The surface this antibody Fv covers on a DUF2922 domain-containing protein from a Bacillota bacterium is largely hydrophobic, spanning a strand, a helix and the loop that follows it. Every structure and change in binding here is computed, not measured.

Target: METTLQLVFLNAGGGRVTLSIPQPLADLTAVTVEAAMDQIINANVFVSAGGGLTSKVRAVLVSRQTEEIAEF

Starting design: VH: QVQLVESGGGVVQPGRSLRLSCAASGFSVEGHHLHWVRQAPGKGLEWVALINGNTDRKYYADSVKGRFTISRDNSKNTVYLQVNTLRAEDTALYYCARDMYYENNLRVLAFDYWGQGTLVTVSS VL: QSVLTQPPSVSAAPGQMVTISCSGSSSNFWGGLFSWYQHLPGTAPKLLIYDANKRPSGIPDRFSGSKSGTSVTLGITGLQTGDEADYYCGTWDLSLNEFVFGGGTKLTVL

Co-folded model of the target and the binder:
Amino acid sequence: METTLQLVFLNAGGGRVTLSIPQPLADLTAVTVEAAMDQIINANVFVSAGGGLTSKVRAVLVSRQTEEIAEF
Amino acid sequence: QVQLVESGGGVVQPGRSLRLSCAASGFSVEGHHLHWVRQAPGKGLEWVALINGNTDRKYYADSVKGRFTISRDNSKNTVYLQVNTLRAEDTALYYCARDMYYENNLRVLAFDYWGQGTLVTVSS
Amino acid sequence: QSVLTQPPSVSAAPGQMVTISCSGSSSNFWGGLFSWYQHLPGTAPKLLIYDANKRPSGIPDRFSGSKSGTSVTLGITGLQTGDEADYYCGTWDLSLNEFVFGGGTKLTVL
């Protein structure tokens, strides 16, 4: 099972950008994730083609599981 | 092809200054984060400074704050490091490095191209 | 004191596999993205792995990165004598607001 934490931000141009963290810490909470996202914005080193990060949109934990049913 | 060429190193006495240059080709320094990384003899890599490619905001390692200044001249496609009040512990090979950048993705924390470095020796 | 801890050295024979660890603390570690660098004597450092587990173009798949908790691991399979180098992990530290490298690991191929 592959697990990824997707941190979605708005940039200065109003576009959405996603920072994807593979295999995130198991003990993350909404509070700790929000604090980390605020630190990422405030660090002001994380930029995109549409500019730096201005606000938080969401944090999503995505899990992907692949099962081979047949090989021919 | 992307290239970074550092220059301006040399032998200087403690308390003196040098200006290091990083001339870029194959890309525009405008829009890319550019970093300085140094390695003292027998030591590991130490990050020194960064200039933000979009805003000219500057970041420094605590060990050099107040003494070093990073800057950029877009017309010369060059990044500079002004190294002032040099100390013996500033003796190092100074590398210029480009931060990796992905359109529509947020990637600013990996150094995909490096120069060969310029040597600064602080000696009395 | 380094935020990122690496073993000072590792060694293995040609053709074997080696792993190099890089450990942060959960209090200073934002769960972020690590990079790995190979530094051959007399050359510029070279990016091997970014975003914890991705290879840039031109890096062979015998180099791999993985992450578990506050630790990341560089794996090298099929060791060659040309792999003898210093290896560094690095990440942005949100508490310091600085980029930090690990202390480096010297790989010897014997």
């Amino acid at each position: 099972m592959e697990t990824t934490l997707q941190l979605v931000f708005l940039n200065a141009g109003g576009g959405r950008v996603t920072l994807s963290i593979p295999q995130p810490l198991a003990d993350l909470t909404a509070v700790t994730v929000e604090a980390a996202m605020d630190q990422i914005i405030n660090a002001n080193v994380f930029v995109s083609a549409g500019g730096g990060l201005t606000s938080k949109v969401r944090a999503v934990l995505v899990s992907r599981q692949t099962e081979e049913i047949a090989e021919f | 092809q992307v290239q970074l060429v550092e220059s301006g190193g040399g032998v200087v006495q403690p308390g003196r200054s040098l200006r290091l240059s990083c001339a870029a080709s194959g890309f525009s320094v405008e829009g890319h984060h550019l970093h300085w990384v140094r390695q003292a003899p027998g030591k590991g890599l130490e990050w020194v400074a960064l200039i933000n490619g979009n805003t000219d905001r500057k970041y420094y390692a605590d060990s050099v704050k107040g003494r070093f200044t990073i800057s950029r001249d877009n017309s010369k496609n060059t990044v500079y490091l002004q190294v002032n009040t040099l100390r013996a512990e500033d003796t190092a090979l100074y590398y210029c490095a480009r931060d990796m950048y992905y359109e529509n993705n947020l990637r600013v924390l990996a150094f995909d191209y490096w120069g060969q470095g310029t040597l600064v020796t602080v000696s009395s | 004191q380094s935020v990122l801890t690496q073993p000072p050295s590792v060694s293995a024979a040609p053709g074997q596999m080696v792993t190099i660890s890089c450990s942060g603390s959960s209090s200073n570690f934002w769960g972020g993205l690590f990079s790995w660098y190979q530094h051959l004597p007399g050359t510029a450092p070279k990016l091997l792995i970014y975003d914890a587990n991705k290879r840039p173009s031109g890096i062979p798949d015998r180099f791999s990165g993985s992450k578990s908790g506050t630790s990341v691991t560089l794996g090298i399979t099929g060791l060659q004598t040309g792999d003898e180098a210093d290896y560094y992990c690095g990440t942005w530290d949100l508490s310091l607001n600085e980029f930090v490298f690990g202390g480096g690991t010297k790989l010897t191929v014997l």

Antibody residues are labelled heavy or light and numbered sequentially along each chain. Each round edits the current lead and is compared with it.

Problem: Light Gly31, in CDR-L1, makes no steady contact. Will glycine 31 to leucine let the model engage the target more strongly?

Solution: Yes, more strongly in the prediction, and this becomes the current lead. Leucine packs against target Ile21, Ile40 and Phe46, probably filling a greasy space that glycine leaves empty.

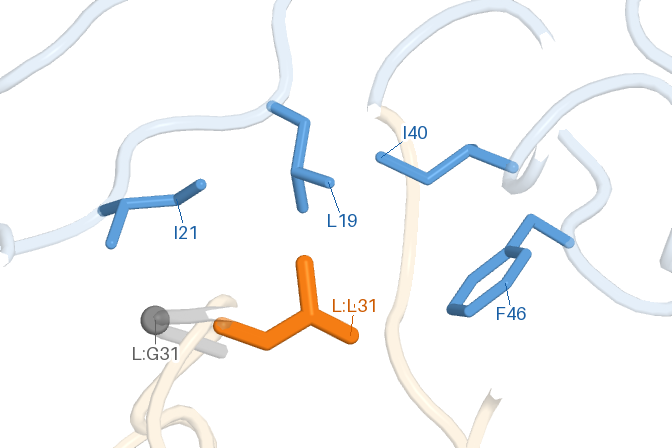
Light glycine 31 to leucine beside target Ile21, Ile40 and Phe46, with the old side chain gray, the new orange and the target blue. The close-ups each come from a single predicted structure, whose polar contacts are dashed; a bond that most other predictions lack is treated as absent in the text.

Problem: If we change light leucine 31 to glutamate, at that same cluster, do we lose predicted affinity?

Solution: Yes, predicted affinity falls sharply, and no reliable pose emerges. Burying a charge among hydrophobic side chains is the likely cost, so leucine stays.

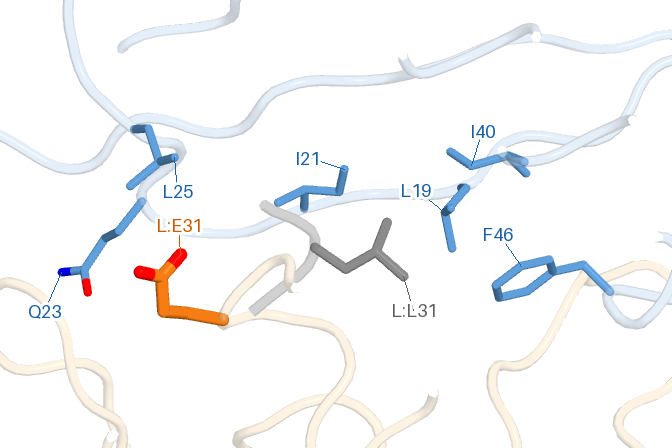
Light leucine 31 to glutamate, overlaid on the earlier pose, near target Ile21, Ile40 and Phe46.

Problem: Heavy Asp99 lacks steady contact, light Ala52 grazes target Pro22, and light Asn97 rests on target Ala43. Does combining heavy aspartate 99 to glutamate, light alanine 52 to threonine and light asparagine 97 to serine sacrifice predicted binding strength?

Solution: No, predicted strength is roughly preserved, and the lead is unchanged. Threonine packs on Pro22 and glutamate brushes target Val45, while serine lets go of Ala43. Gains and losses may cancel.

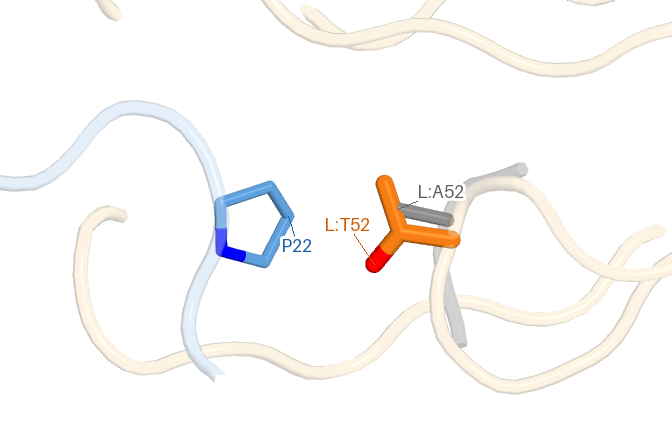
Light alanine 52 to threonine beside target Pro22.

Problem: Light Trp30 touches target Leu5, Ile21, Leu28, Val33 and Ala36, while light Asn97 meets Ala43. Suppose light tryptophan 30 to valine and light asparagine 97 to tyrosine were present. Would the modelled binder be poorer?

Solution: No, a better one is predicted, and both edits join the lead. Valine sits against target Leu28 and Thr32, tyrosine keeps Ala43, and light Phe29 gains target Leu25. A smaller residue may help CDR-L1 settle, though neither edit is tested alone.

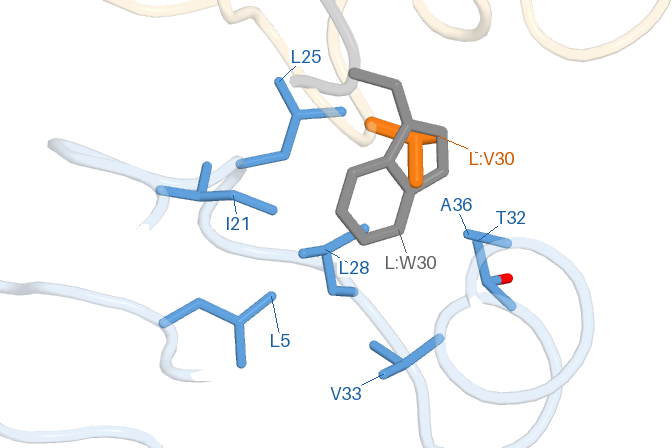
Light tryptophan 30 to valine near target Leu28, Thr32 and Ala36.

Problem: Light Phe29, Leu33 and Tyr97 touch target Leu25, Leu19 and Ala43, respectively. Is predicted binding enhanced by light phenylalanine 29 to leucine, leucine 33 to tyrosine and tyrosine 97 to threonine?

Solution: No, it is greatly diminished in the model, which finds no dependable pose. Reshaping several packing residues together may spoil the fit. None is kept.

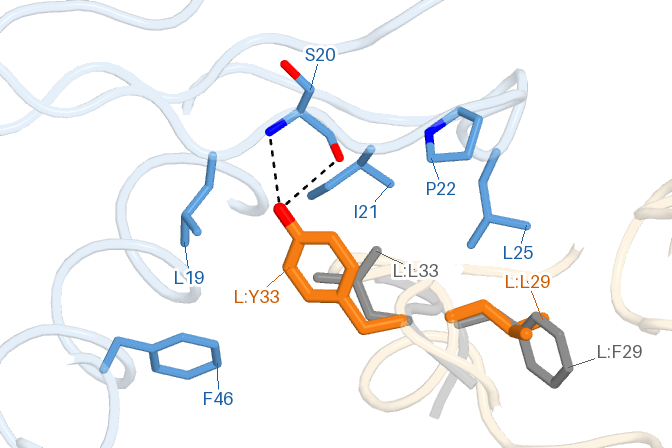
Light leucine 33 to tyrosine and phenylalanine 29 to leucine near target Leu19 and Leu25.

Problem: In CDR-H3, heavy Leu106 covers target Val17, Leu19 and Leu53, and heavy Leu109 covers Val45 and Phe46. Light Leu33 meets target Leu19. Which way does predicted binding move with heavy leucine 106 to threonine, heavy leucine 109 to methionine and light leucine 33 to isoleucine?

Solution: Steeply downward, with the predicted pose uncertain, so the lead stands. Small, polar threonine plausibly covers the hydrophobic patch poorly, but the other edits may contribute.

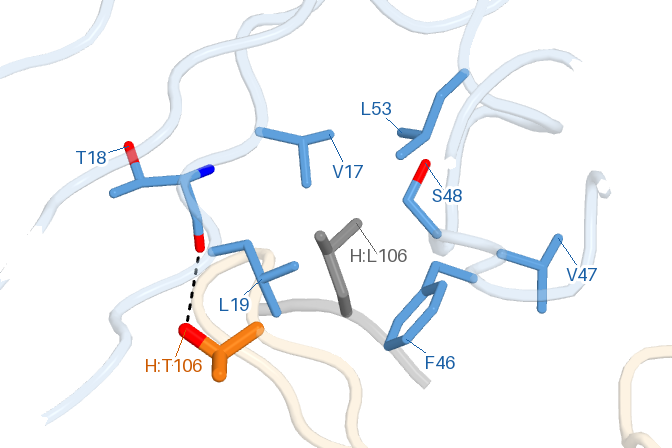
Heavy leucine 106 to threonine near target Val17, Leu19 and Leu53.

Problem: Heavy Asn105 skims target Val17 and Ser48, heavy Leu109 packs on Val45 and Phe46, and light Ser26 skims target Leu25. Will heavy asparagine 105 to alanine, heavy leucine 109 to tyrosine and light serine 26 to glycine strengthen modelled engagement?

Solution: No, predicted engagement is far weaker, without a trustworthy pose. Tyrosine may crowd the space leucine fits, though that is unproven. All are dropped.

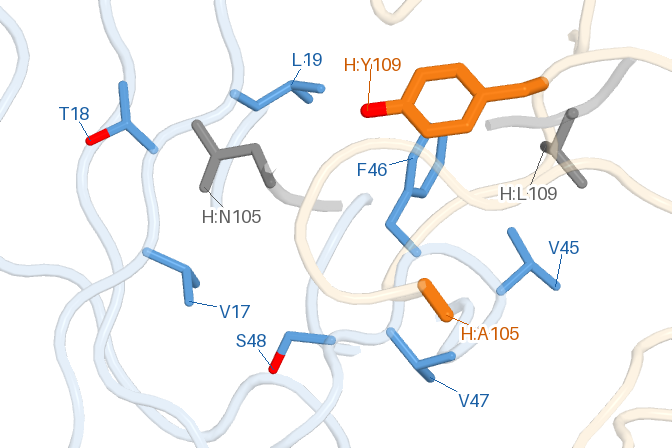
Heavy asparagine 105 to alanine and leucine 109 to tyrosine, overlaid on the earlier pose, near target Val17, Val45 and Phe46.

Problem: Heavy Arg57 hydrogen-bonds to the backbone of target Asn42, light Val30 touches target Leu28 and Thr32, and light Asn53 grazes Pro22. If we make heavy arginine 57 to leucine, light valine 30 to tyrosine and light asparagine 53 to tryptophan, do we lose predicted affinity?

Solution: Yes, predicted affinity falls a long way, and the lead holds. Leucine packs on target Asn44, tyrosine on Leu25, Thr32 and Ala36, and tryptophan on Pro22. That probably cannot repay losing arginine's hydrogen bond and light Phe29's hold on Leu25.

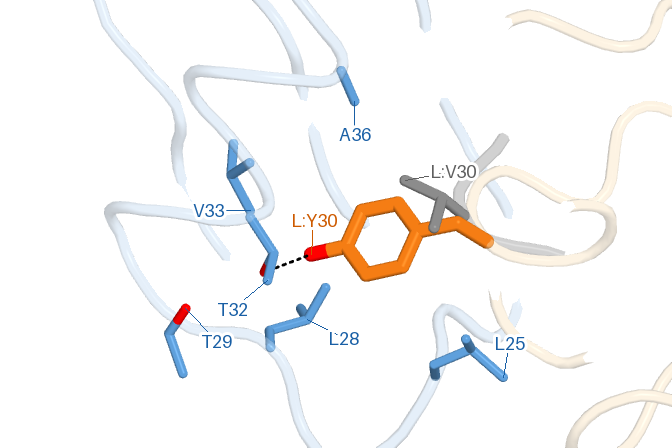
Light valine 30 to tyrosine near target Leu25, Thr32 and Ala36.

Problem: Heavy Asn54 just reaches target Val47, and heavy Tyr102 has no steady partner. Do heavy asparagine 54 to tyrosine and tyrosine 102 to glutamate sacrifice predicted strength?

Solution: Yes, predicted strength is sacrificed, and neither is kept. Neither new residue makes steady contact, while light Val30 loses target Thr32 and light Trp92 loses Phe46. The contacts do not explain these indirect losses.

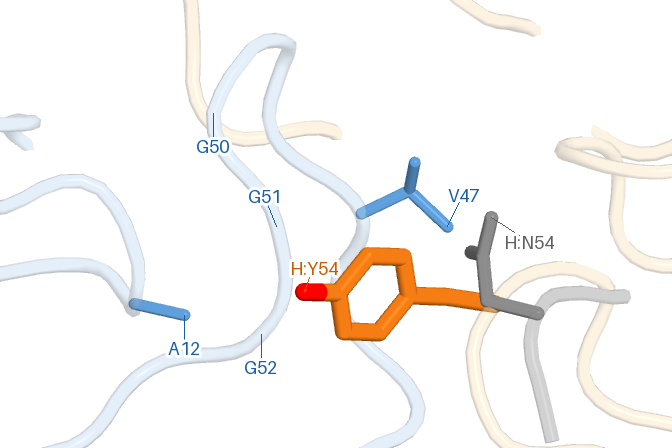
Heavy asparagine 54 to tyrosine near target Val47.

Problem: Heavy Tyr59 packs on target Ala43 and Val45 and hydrogen-bonds to Ala43's backbone. Light Asp51 grazes target Pro22, and light Trp92 covers Val45 and Phe46. Suppose heavy tyrosine 59 to phenylalanine, light aspartate 51 to valine and light tryptophan 92 to methionine were present. Would the modelled binder be poorer?

Solution: Yes, far poorer by prediction, so the lead remains. Phenylalanine keeps the packing but lacks the hydrogen-bonding hydroxyl, methionine only brushes Val45, and valine still grazes Pro22. Both the lost bond and the lost ring could matter.

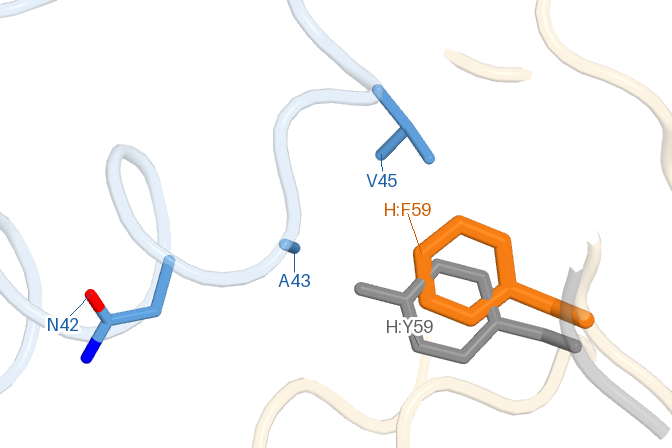
Heavy tyrosine 59 to phenylalanine beside target Ala43 and Val45.

Problem: Light Trp92, in CDR-L3, lies on target Val45 and Phe46. Is predicted binding enhanced by tryptophan 92 to tyrosine alone?

Solution: No, predicted binding is diminished, and tryptophan stays. Tyrosine keeps both partners and adds target Ala43, but heavy Arg57 loses its bond to Asn42. The larger ring may seat the surrounding loops better.

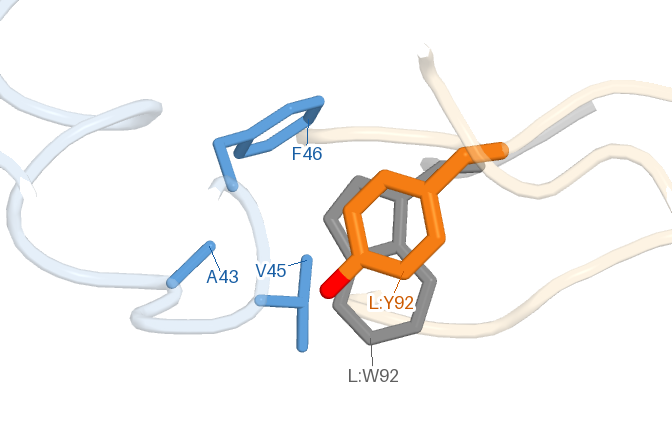
Light tryptophan 92 to tyrosine beside target Ala43, Val45 and Phe46.

Problem: Heavy Asn105 skims target Val17 and Ser48, heavy Arg107 packs on Val47 with a backbone-to-backbone hydrogen bond, and light Phe29 meets target Leu25. Which way does predicted binding move with heavy asparagine 105 to threonine, heavy arginine 107 to threonine and light phenylalanine 29 to tyrosine?

Solution: Downward: predicted binding deteriorates badly, and none carries forward. Heavy Thr105 and Thr107 merely brush target Val47 and Phe46, respectively, and tyrosine leaves Leu25. The lost backbone bond suggests CDR-H3 shifts.

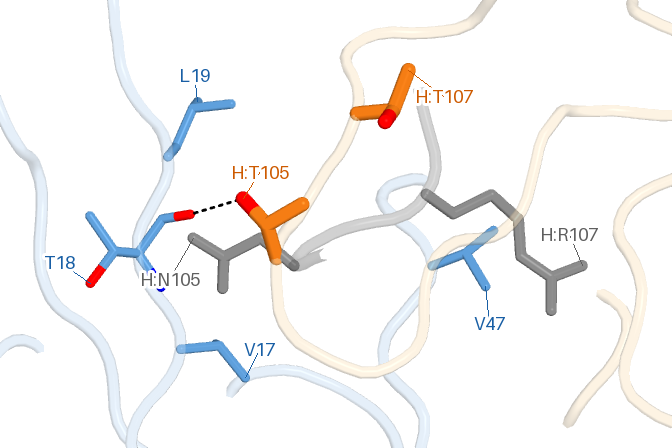
Heavy asparagine 105 to threonine and arginine 107 to threonine near target Val17 and Val47.

Problem: Light Phe29 rests on target Leu25. Will phenylalanine 29 to glutamate let the model engage the target more strongly?

Solution: No, much less strongly in the prediction, so phenylalanine stays. Glutamate hardly reaches Leu25, and a charged group is probably a poor replacement for a nonpolar ring here.

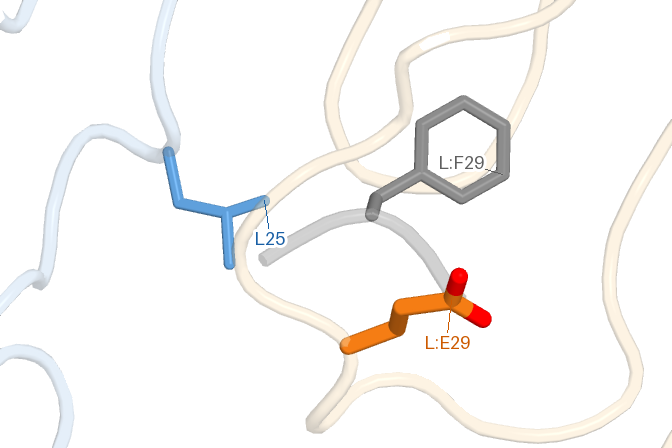
Light phenylalanine 29 to glutamate beside target Leu25.

Problem: Heavy Asn52, in CDR-H2, hydrogen-bonds to the backbone of target Asn44, while heavy Gly53 and Tyr101 lack steady contacts. If we make heavy asparagine 52 to histidine, glycine 53 to leucine and tyrosine 101 to isoleucine, do we lose predicted affinity?

Solution: No, we gain predicted affinity, and all three enter the lead. Histidine keeps the bond and adds packing on Asn44, leucine reaches target Val47, and heavy Arg57 gains a bond to Ala43's backbone. Isoleucine makes no steady contact. Adding packing while preserving hydrogen bonds likely helps, though the credit cannot be divided.

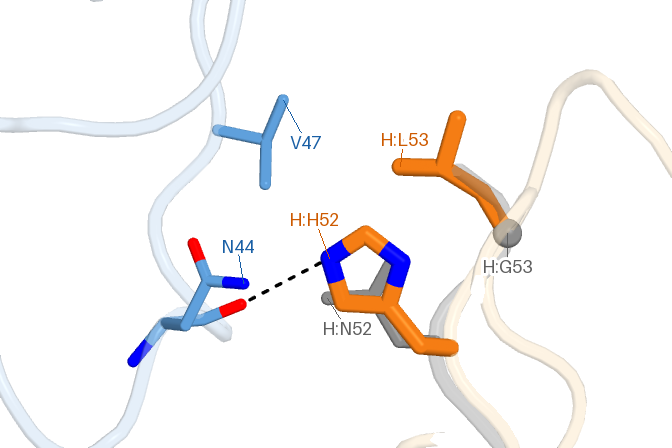
Heavy asparagine 52 to histidine and glycine 53 to leucine beside target Asn44 and Val47.

Problem: Heavy Leu106 covers target Val17, Leu19, Ser48 and Leu53. Light Val30 touches target Leu28 and Thr32, and light Leu33 touches Leu19 and Ile21. Do heavy leucine 106 to methionine, light valine 30 to phenylalanine and light leucine 33 to arginine sacrifice predicted strength?

Solution: Yes, predicted strength drops, and the lead stands. Phenylalanine reaches widely, including target Leu5 and Leu7, but methionine only skims its neighbours, arginine loses Ile21, and light Phe29 loses Leu25. Those losses apparently outweigh the added packing.

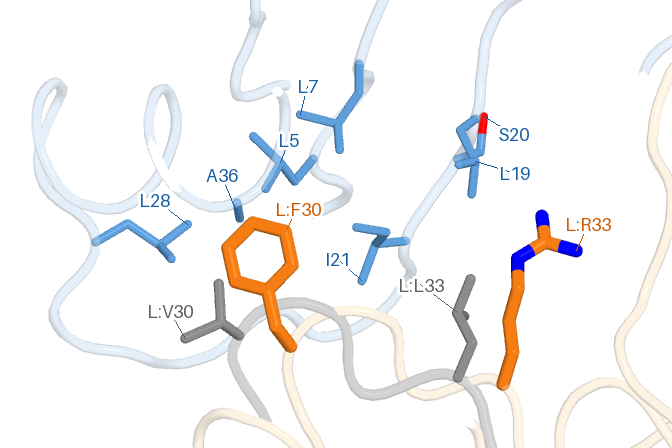
Light valine 30 to phenylalanine and leucine 33 to arginine near target Leu5, Leu7, Leu19 and Ile21.

Problem: Heavy Tyr59 bonds to target Ala43 and packs there and on Val45. Heavy Tyr102 lacks steady contact, and light Ala52 grazes target Pro22. Suppose heavy tyrosine 59 to arginine, heavy tyrosine 102 to phenylalanine and light alanine 52 to methionine were present. Would the modelled binder be poorer?

Solution: Yes, a much poorer one is predicted, and none is kept. Methionine packs on Pro22, and phenylalanine finds no steady partner. The new arginine bonds to the backbone of target Asn42 and Ala43 but abandons Val45, while heavy Arg57 loses those same bonds, suggesting the arginines compete.

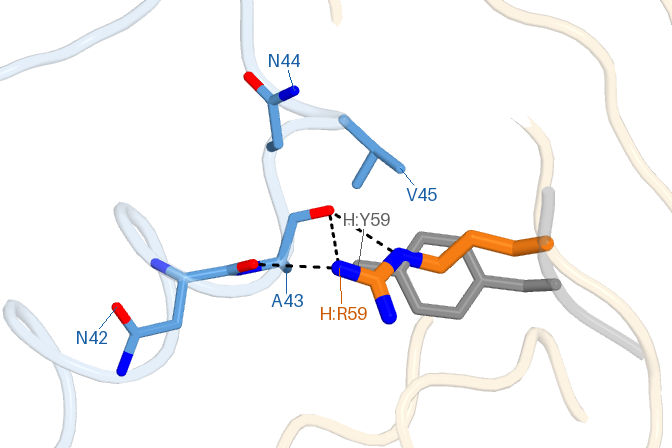
Heavy tyrosine 59 to arginine near target Asn42, Ala43 and Val45.

The best design comes from round 14 and carries light Val30, Leu31 and Tyr97 with heavy His52, Leu53 and Ile101. It is predicted to bind far better than the start, with a confidently modelled interface.

Final design: VH: QVQLVESGGGVVQPGRSLRLSCAASGFSVEGHHLHWVRQAPGKGLEWVALIHLNTDRKYYADSVKGRFTISRDNSKNTVYLQVNTLRAEDTALYYCARDMIYENNLRVLAFDYWGQGTLVTVSS VL: QSVLTQPPSVSAAPGQMVTISCSGSSSNFVLGLFSWYQHLPGTAPKLLIYDANKRPSGIPDRFSGSKSGTSVTLGITGLQTGDEADYYCGTWDLSLYEFVFGGGTKLTVL

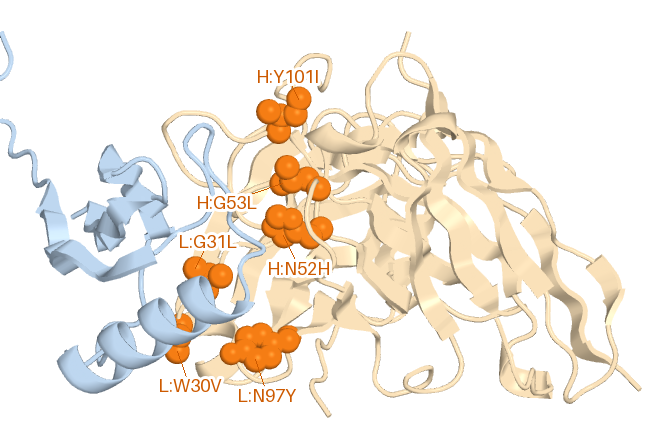
The final complex, with the target pale blue, the binder pale orange and side chains changed from the start as orange spheres.

The predictions favor well-fitted hydrophobic cover: light Leu31 on target Ile21 and Phe46, light Phe29 on target Leu25, and light Trp92 on target Val45 and Phe46. Single edits support these choices, and argue against glutamate at light 29 or 31 and a smaller ring at light 92.

Less directly, they favor compact valine at light 30 and leucines at light 33 and heavy 53, 106 and 109. The target backbone from Asn42 to Val45 wants hydrogen-bond donors, supplied by heavy His33, His52, Arg57 and Tyr59. Avoid trading those bonds, or established packing, for bulk that simply touches more of the target.